# Fitting a nanobody to a helix-turn-helix protein

How does a binder cover greasy side chains when charged ones sit right beside them? Burying leucine or valine is favorable, but taking water away from a carboxylate is costly unless a polar partner replaces it. That was the problem posed by this largely helical site on a helix-turn-helix domain protein from Bacteroidota.

The target sequence: MELTNVEILEAARKRTDKTQADVAKALGISLPTYNRWIKGGNFDDVMLVHADILEELLKVKFSVIHTEKGRGVKITMA

The starting nanobody: QVKLEESGGGSVQAGGSLRLSCAASGHISSRNTMGWFRQVPGKEREGVARISRSTGAAWYADSVRDRFTISQDNAKNTVYLQMNSLKLEDTAIYYCTLFQLVRGSTVTTEEVWGQGTQVTVSS

Predicted complex (target, then binder):
């Protein structure tokens, strides 16, 4: 019953009173692009690339984890 | 202030290759992301590839994932976009971008865009 990385990031966004548009602006992308990223199959990779910004903006932490399938990403509340 | 110097654009036949370069200068945080967006006139800008300068993690748009490679040379504050197997639909203006945190009374992001470089793919 663990939340997904998408669910954690979206919860953190709401907790910090940021709109999806606010996050998109901080990442230098359009809102439709942000929505595609949060729905996309490569969500973890695209968010890891922006971890430095997202950690400060949304008060989360990105950790690189090692799984059977190789490198993975875990997002937690900070 | 941060400045971006783009180079490497031009014309090439379909199936060919080009390499874009973007050198950053000025006050650059250790926590930054560089990459490229592209824009076809009349269409929305779209992200092409991005790299975290601190971790080296890279992201690619689905349309370019197996054909383009982003890389960096930390000693020169430079990122490169190797574009292989170019298609007509890759024709666009390519903008180098840099995004970094700025800490002051609040934490915000600084958004820097290059002037853009034309890439034209012909048959």
């Amino acid at each position: 019953m663990e939340l997904t990385n998408v669910e954690i990031l979206e919860a953190a966004r709401k907790r910090t009173d940021k709109t999806q548009a606010d996050v998109a602006k901080a990442l230098g992308i359009s809102l439709p692009t942000y929505n595609r990223w949060i729905k996309g199959g490569n969500f973890d990779d695209v968010m890891l690339v922006h971890a430095d910004i997202l950690e400060e903006l949304l008060k989360v932490k990105f950790s690189v984890i090692h799984t059977e399938k190789g490198r993975g990403v875990k997002i937690t509340m900070a | 202030q941060v400045k971006l110097e783009e180079s490497g654009g031009g014309s090439v036949q379909a199936g060919g290759s080009l390499r874009l370069s973007c050198a950053a200068s000025g006050h650059i945080s250790s926590r930054n992301t560089m990459g490229w967006f592209r824009q076809v006139p009349g269409k929305e800008r779209e992200g092409v590839a991005r790299i975290s300068r601190s971790t080296g993690a890279a992201w690619y748009a689905d349309s370019v994932r197996d054909r383009f490679t982003i890389s960096q040379d930390n000693a020169k504050n430079t990122v490169y976009l190797q574009m292989n197997s170019l298609k007509l639909e890759d024709t666009a203006i390519y903008y180098c971008t840099l995004f970094q945190l700025v800490r002051g009374s609040t934490v915000t992001t600084e958004e820097v865009w290059g002037q853009g470089t034309q890439v034209t793919v012909s048959s």

Nothing here was measured in a lab: both the structures and the verdict on each change came from computational prediction. Numbering runs sequentially along each chain, without an antibody scheme. Every substitution was in the nanobody, and each round was built on and compared with the reference, the best design up to that point.

## 1. Positions 101 and 109

We begin in CDR3, with histidine in place of Leu101 and serine in place of Thr109. The leucine had rested on the target's Ile53 and Glu56. The threonine had touched target Ala26 and Ile53 and hydrogen-bonded to the Ala26 backbone.

Predicted affinity was lower, and no reliable complex emerged. Both substitutions reduced the aliphatic surface facing Ile53, a plausible cause.

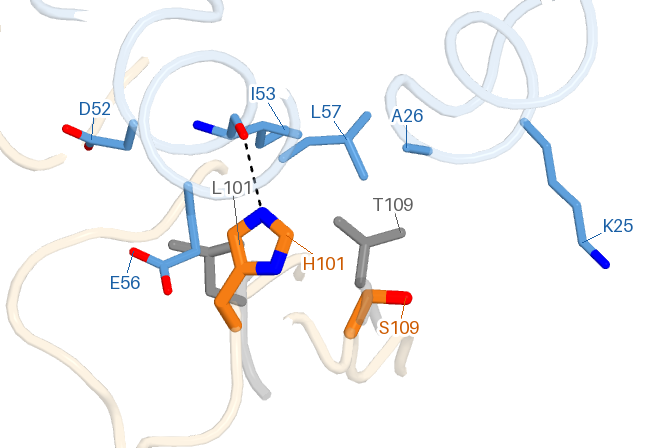
Histidine in place of Leu101 and serine in place of Thr109 near target Ala26, Ile53 and Glu56, with old side chains gray, new ones orange and target residues blue. The close-ups each come from a single predicted structure, whose polar contacts are dashed; only those that persist from model to model count as bonds in the text.

## 2. Positions 30, 57 and 59

Next came histidine in place of Ser30, tryptophan in place of Ala57 and aspartate in place of Trp59. Ser30, in CDR1, had no lasting contact. In CDR2, Ala57 lay against the target's Leu48, and Trp59 covered its Trp37, Val46 and Val49.

The predicted effect was negative, with the binding mode uncertain. A carboxylate on that hydrophobic patch was the natural suspect, though it was never tested alone.

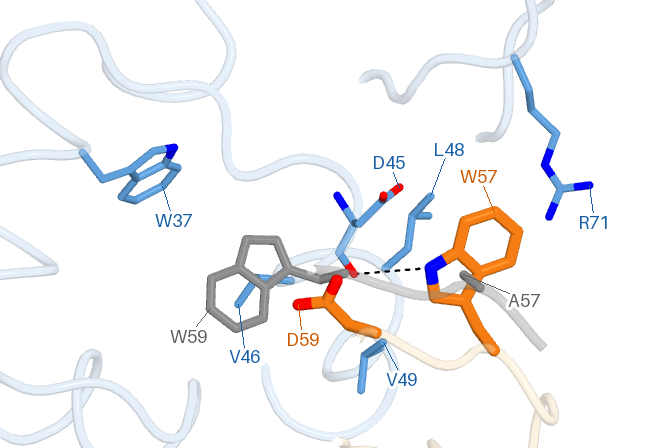
Tryptophan in place of Ala57 and aspartate in place of Trp59, by target Trp37, Val46, Leu48 and Val49.

## 3. Positions 32, 57, 58 and 103

This round put tyrosine in place of both Asn32 and Ala57, asparagine in place of Ala58 and isoleucine in place of Arg103. Asn32 and Ala58 had only grazed target Asp52 and Val49, respectively. Ala57 had met target Leu48, and Arg103 had formed a salt bridge with target Glu56.

Predicted affinity fell, and the nanobody could not be placed with confidence. Isoleucine cannot form that salt bridge, and the tyrosines may have crowded the interface.

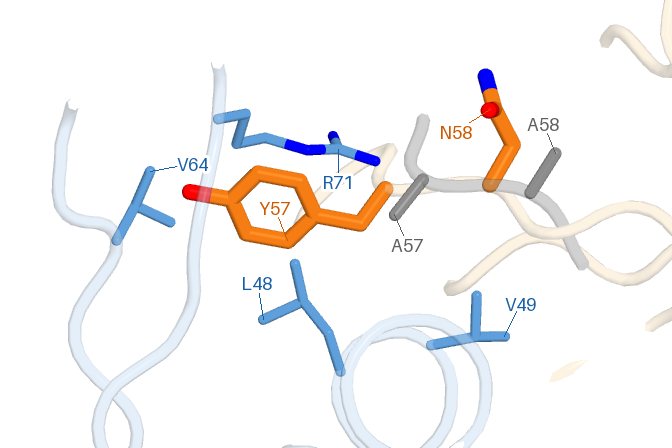
Tyrosine in place of Ala57 and asparagine in place of Ala58, near target Leu48 and Val49.

## 4. Positions 31 and 57

Here we had lysine in place of Arg31, which had leaned on target Asp52 and formed salt bridges with Asp52 and Glu55. With it came leucine in place of Ala57, the neighbor of target Leu48.

Predicted affinity was essentially unchanged, so the starting design remained the reference. Lys31 still touched Asp52 but paired with target Glu56, and Leu57 kept the Leu48 contact. Elsewhere, the nanobody gained packing on target Lys25, Gly28 and His50 but lost hydrogen bonds from its Thr33 and Arg50. These changes may have cancelled.

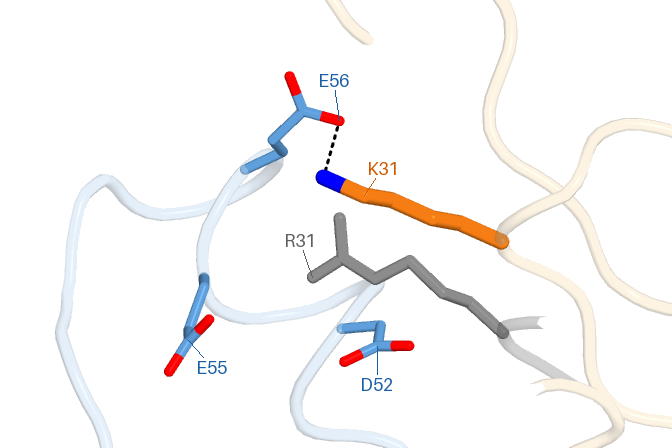
Lysine in place of Arg31, beside target Asp52, Glu55 and Glu56.

## 5. Positions 51, 57 and 103

The substitutions were leucine in place of Ile51, valine in place of Ala57 and glutamine in place of Arg103. The old residues had, respectively, brushed the target's Val49, packed against its Leu48 and paired with its Glu56.

The predicted effect was negative, and the pose was unresolved. As in round 3, position 103 had lost its charge, which may have mattered, but position 57 also changed both times.

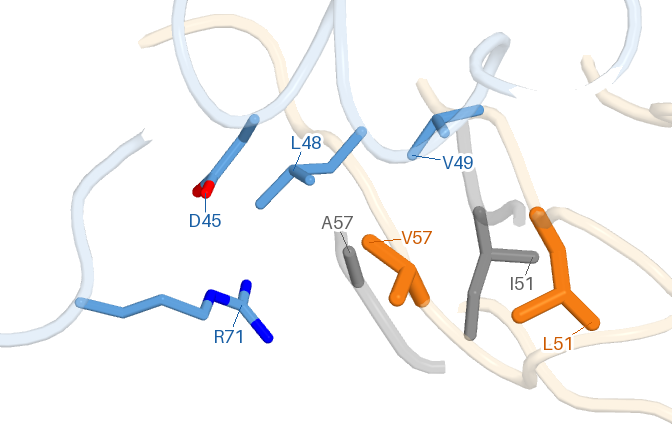
Valine in place of Ala57 and leucine in place of Ile51, near target Leu48 and Val49.

## 6. Positions 52, 103 and 109

Now consider tyrosine in place of both Ser52 and Thr109, with lysine in place of Arg103. Ser52 had sat against target Val49, Thr109 against target Ala26 and Ile53, and Arg103 opposite target Glu56.

This gave lower predicted affinity and no trustworthy pose. The positive charge was retained, so I would suspect the large rings replacing small residues, although lysine's shorter reach could also have contributed.

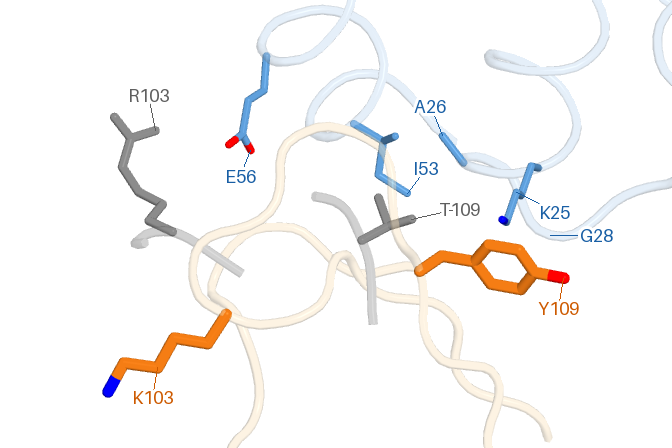
Tyrosine in place of Thr109 and lysine in place of Arg103, with target Ala26, Ile53 and Glu56.

## 7. Positions 30 and 101

This round combined alanine in place of Ser30, which had no stable partner, with asparagine in place of Leu101, which had packed on target Ile53 and Glu56.

Predicted affinity dropped, leaving no dependable complex. Since Ser30 contributed little contact, the likelier cause was a polar amide facing the hydrocarbon of Ile53.

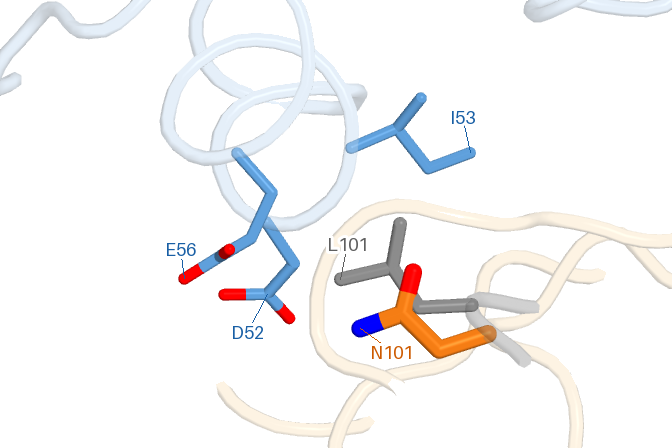
Asparagine in place of Leu101, overlaid on the earlier design's pose, near target Asp52, Ile53 and Glu56.

## 8. Positions 31, 33 and 59

Lysine in place of Arg31 returned, alongside leucine in place of both Thr33 and Trp59. Arg31 had paired with target Asp52 and Glu55, and Thr33, in CDR1, had hydrogen-bonded to the backbone of target Val49. Trp59 had covered target Trp37, Val46 and Val49.

The predicted effect was strongly positive, and this became the reference. Lys31 touched Asp52 without a salt bridge, Leu59 kept tryptophan's partners, and Leu33 packed against target His50 and Ile53. The nanobody's Arg50 also gained contact with Val49. Trading a hydrogen bond for nonpolar packing at 33 was an attractive explanation, but the substitutions shared the credit.

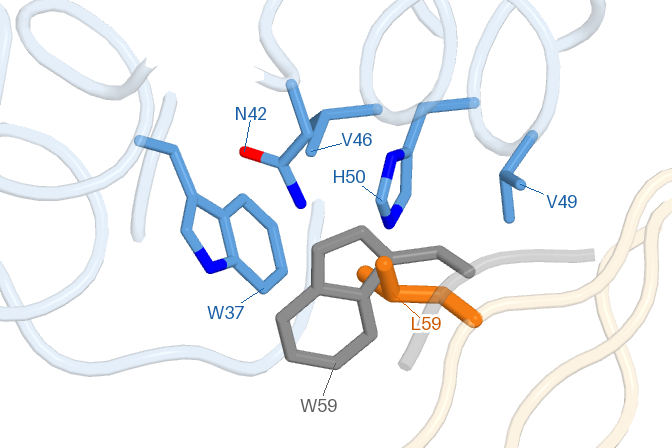
Leucine in place of Trp59, facing target Trp37, Val46 and Val49.

## 9. Positions 33 and 59

From there came valine in place of Leu33 and tryptophan in place of Leu59. The leucines had contacted the target's His50 and Ile53, and its Trp37, Val46 and Val49, respectively.

Predicted affinity was much lower, with no credible pose. Shortening one side chain while enlarging the other may have spoiled the fit in this particular background.

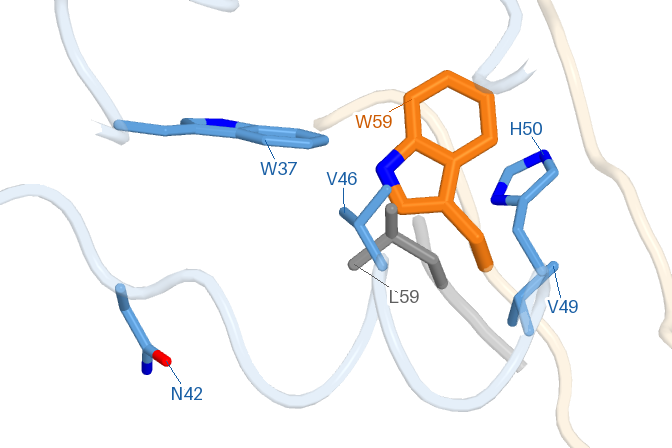
Tryptophan in place of Leu59, by target Trp37, Val46 and Val49.

## 10. Positions 33, 52 and 59

Next were isoleucine in place of Leu33, alanine in place of Ser52 and phenylalanine in place of Leu59. Leu33 had met target His50 and Ile53, Ser52 target Val49, and Leu59 the patch around target Trp37.

The predicted effect was strongly negative, and the complex was poorly defined. All the newcomers were nonpolar, so greasiness alone was apparently insufficient. Shape, or the missing serine hydroxyl, may have mattered.

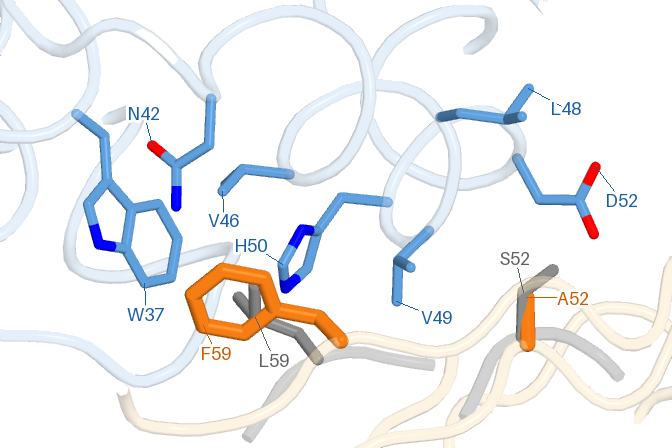
Phenylalanine in place of Leu59 and alanine in place of Ser52, near target Trp37, Val46 and Val49.

## 11. Positions 31, 33, 59 and 105

This round put arginine in place of Lys31, threonine in place of Leu33, tryptophan in place of Leu59 and arginine in place of Ser105. The first three had touched the target's Asp52, its His50 and Ile53, and its Trp37 patch, respectively. Ser105, in CDR3, had no regular partner.

Predicted affinity fell sharply. This was the starting design plus Arg105, which made no steady contact. The salt bridges at 31 and the hydrogen bond at 33 returned, but the nanobody's Arg50 lost packing on target Val49 and His50, as did its Thr109 on Ile53. The polar contacts apparently could not make up for the lost packing.

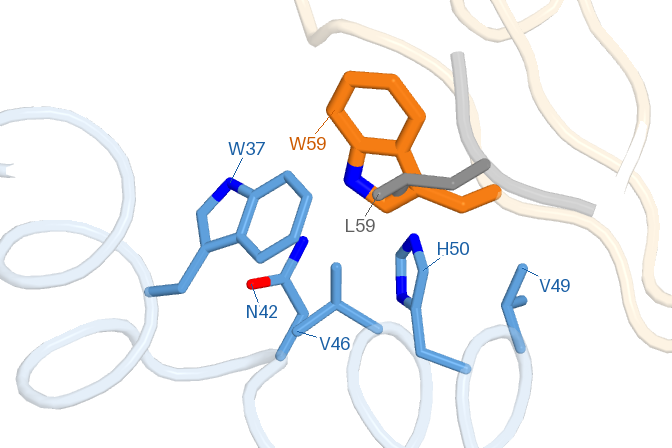
Tryptophan in place of Leu59, with target Trp37, Val46, Val49 and His50.

## 12. Positions 54 and 101

Here we had alanine in place of Ser54, a CDR2 residue hydrogen-bonded to target Asp52, and glutamate in place of Leu101, which had rested on target Ile53 and Glu56.

A large loss of predicted affinity followed, and the pose became uncertain. Alanine had no hydroxyl for Asp52, and glutamate probably brought negative charge close to Glu56. Either could have hurt.

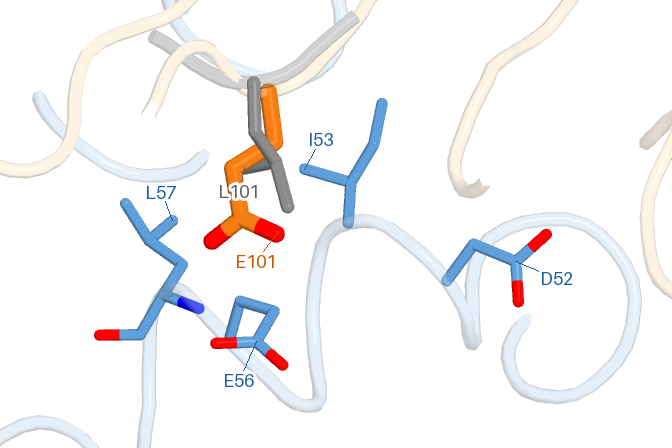
Glutamate in place of Leu101, superimposed on the earlier design's pose, near target Asp52, Ile53 and Glu56.

## 13. Positions 58 and 99

The substitutions were threonine in place of Ala58, which had skimmed target Val49, and leucine in place of Phe99, a CDR3 residue lying on target Leu27 and Gly28.

Predicted affinity was higher, and both were carried into the new reference. Leu99 now spanned target Leu27 and Ile53, while Thr58 only brushed target Asp45 and Val49. The nanobody's Leu59 gained contact with Asp45, and its Arg50 lost packing on Val49 and His50. Leucine may have fitted the aliphatic pair better than a flat ring did, though its effect was not isolated.

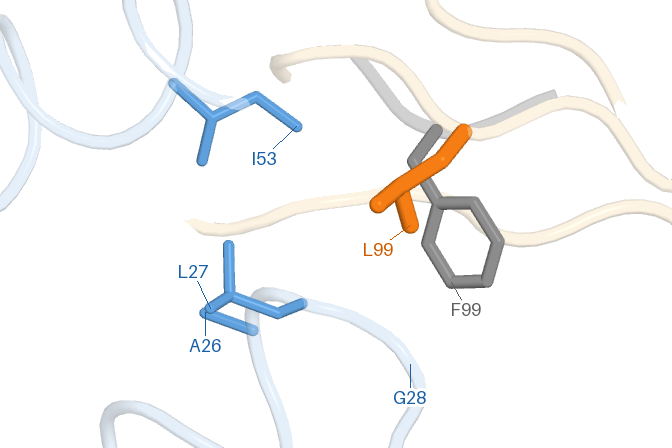
Leucine in place of Phe99, among target Ala26, Leu27, Gly28 and Ile53.

## 14. Positions 32 and 59

Now came glycine in place of Asn32, which had no consistent contact, and tryptophan in place of Leu59, which had touched target Trp37, Asp45, Val46 and Val49.

The predicted effect was neutral, and the reference stayed. Gly32 grazed target Asp52, Trp59 kept leucine's partners except Asp45, and the nanobody's Leu33 lost target Ile53. In this setting, the patch seemed to accept either residue at 59.

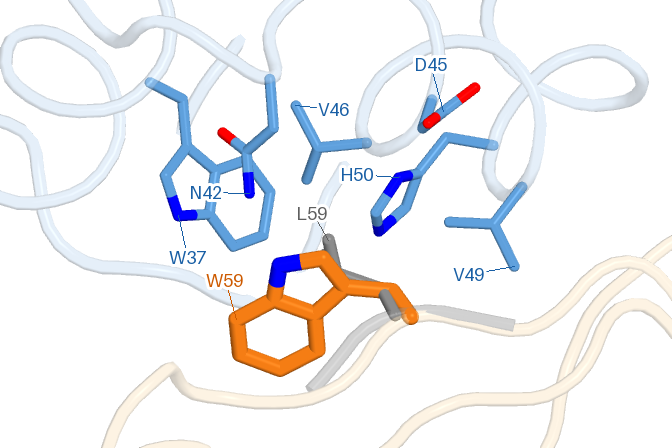
Tryptophan in place of Leu59, near target Trp37, Asp45, Val46 and Val49.

## 15. Positions 52, 54 and 59

This CDR2 round put alanine in place of Ser52, tryptophan in place of Ser54 and isoleucine in place of Leu59. The serines had packed on target Val49 and hydrogen-bonded to target Asp52, respectively. The leucine had covered the Trp37 patch.

Predicted affinity was far lower, and the nanobody shifted. Ala52 kept Val49, but Trp54 lay against Asp52 without a hydrogen bond, and Ile59 reached only Val46 and Val49. The nanobody's Ala57 left target Leu48, while its Lys31 traded packing on Asp52 for a salt bridge. Bulk at 54 may have displaced the loop.

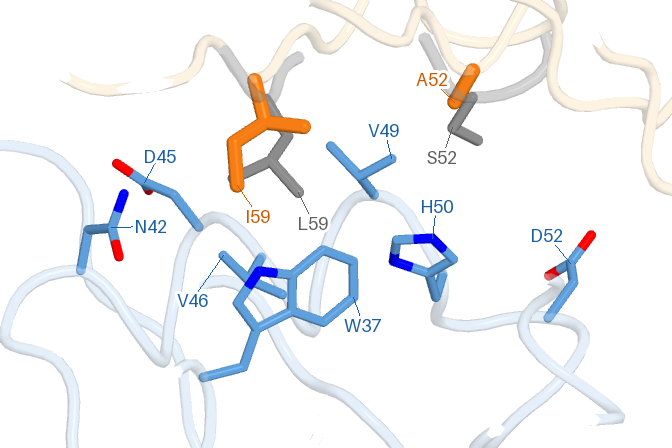
Isoleucine in place of Leu59 and alanine in place of Ser52, with target Trp37, Val46, Val49 and Asp52.

## 16. Positions 32, 33, 59 and 105

Familiar substitutions met here: glycine in place of Asn32, valine in place of Leu33, tryptophan in place of Leu59 and arginine in place of Ser105. Asn32 and Ser105 had lacked steady contacts. Leu33 had touched target Val49, His50 and Ile53, and Leu59 target Trp37, Asp45, Val46 and Val49.

The predicted effect was positive, making this the reference. Val33 kept Val49 and His50, Trp59 kept all of leucine's partners, Gly32 grazed target Asp52, and Arg105 had no steady partner. The contacts did not explain the gain.

Notice that Val33 with Trp59 had fared badly in round 9. Perhaps Leu99, now covering Ile53, allowed a shorter residue at 33, but positions 32, 58 and 105 differed too.

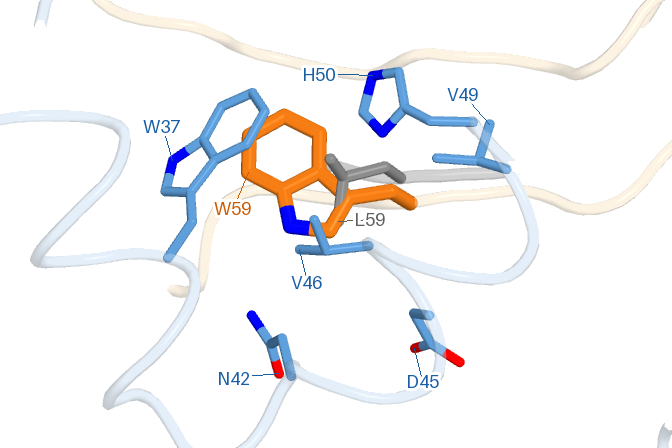
Tryptophan in place of Leu59, against target Trp37, Asp45, Val46 and Val49.

## 17. Positions 52, 99, 101 and 109

This round had leucine in place of Ser52, histidine in place of Leu99, phenylalanine in place of Leu101 and proline in place of Thr109. Ser52 had touched target Val49. The others had all met target Ile53, along with Leu27, Glu56 and Ala26, respectively.

Predicted affinity dropped steeply. Leu52 and Phe101 kept the old partners, but His99 traded Ile53 for target Gly28, and Pro109 lost both Ile53 and the hydrogen bond to the Ala26 backbone, having no donor. The nanobody's Val33 also left Val49, and its Arg103 no longer paired with Glu56. Uncovering Ile53 and losing polar anchors probably both contributed.

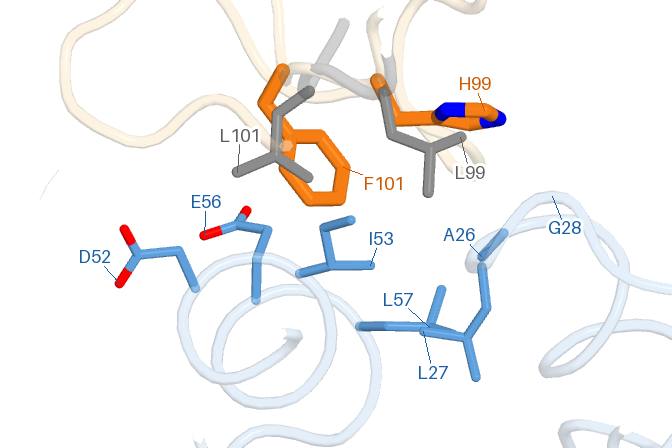
Histidine in place of Leu99 and phenylalanine in place of Leu101, near target Leu27, Gly28, Ile53 and Glu56.

## 18. Positions 52, 109 and 111

Consider phenylalanine in place of Ser52, methionine in place of Thr109 and tyrosine in place of Glu111. Ser52 had met target Val49, Thr109 had held target Ala26 and Ile53, and Glu111, in CDR3, had skimmed target Gly28.

The predicted effect was strongly negative, with no convincing complex. Every side chain grew, so crowding was plausible, as was the loss of threonine's hydroxyl.

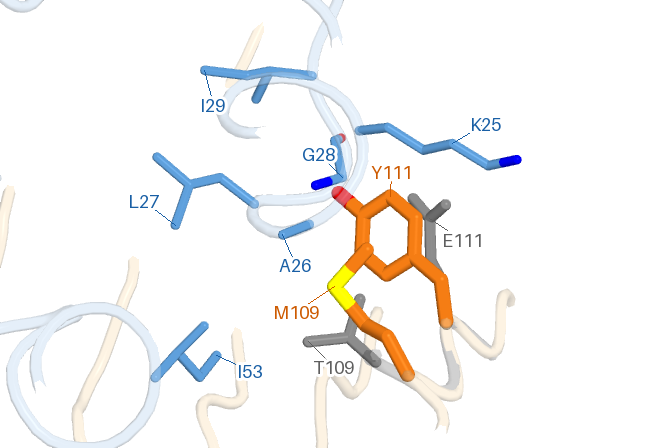
Methionine in place of Thr109 and tyrosine in place of Glu111, laid onto the earlier design's pose, near target Ala26, Gly28 and Ile53.

## What the predictions favor

The best design came from round 16. It had a confidently modelled interface and much higher predicted affinity than the start, from which it differed by Lys31, Gly32, Val33, Thr58, Leu99 and Arg105.

Its sequence: QVKLEESGGGSVQAGGSLRLSCAASGHISSKGVMGWFRQVPGKEREGVARISRSTGATWYADSVRDRFTISQDNAKNTVYLQMNSLKLEDTAIYYCTLLQLVRGRTVTTEEVWGQGTQVTVSS

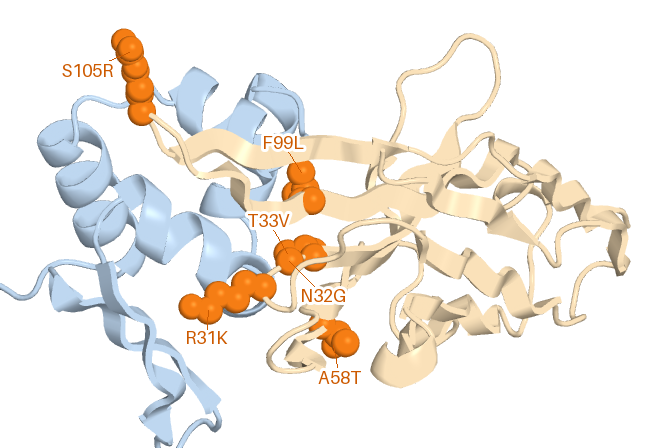
The whole final complex, with the target pale blue, the nanobody pale orange and side chains that differ from the start as orange spheres.

The predictions favored nonpolar cover across the middle of the site: leucine at nanobody positions 99 and 101 around target Ile53, leucine or valine at 33 against target His50, and tryptophan or leucine at 59 over target Trp37, Val46 and Val49. The choices at 33 and 59 depended on the rest of the design.

Around that core, they favored keeping the nanobody's polar anchors: Ser54 to target Asp52, Arg103 to Glu56, Thr109 to the Ala26 backbone, and Arg50 to His50 and the Leu27 backbone. Salt bridges from position 31 appeared dispensable. The framework also took part, with Phe37 on target Ile29, and Asp62 and the Tyr60 backbone hydrogen-bonding to target Asn42.

Designs were predicted to fare worse with polar residues at 101, aspartate at 59, an uncharged residue at 103, or bulky side chains at 52, 54 and 109. Because substitutions always came in groups, these remain inferences about what to avoid.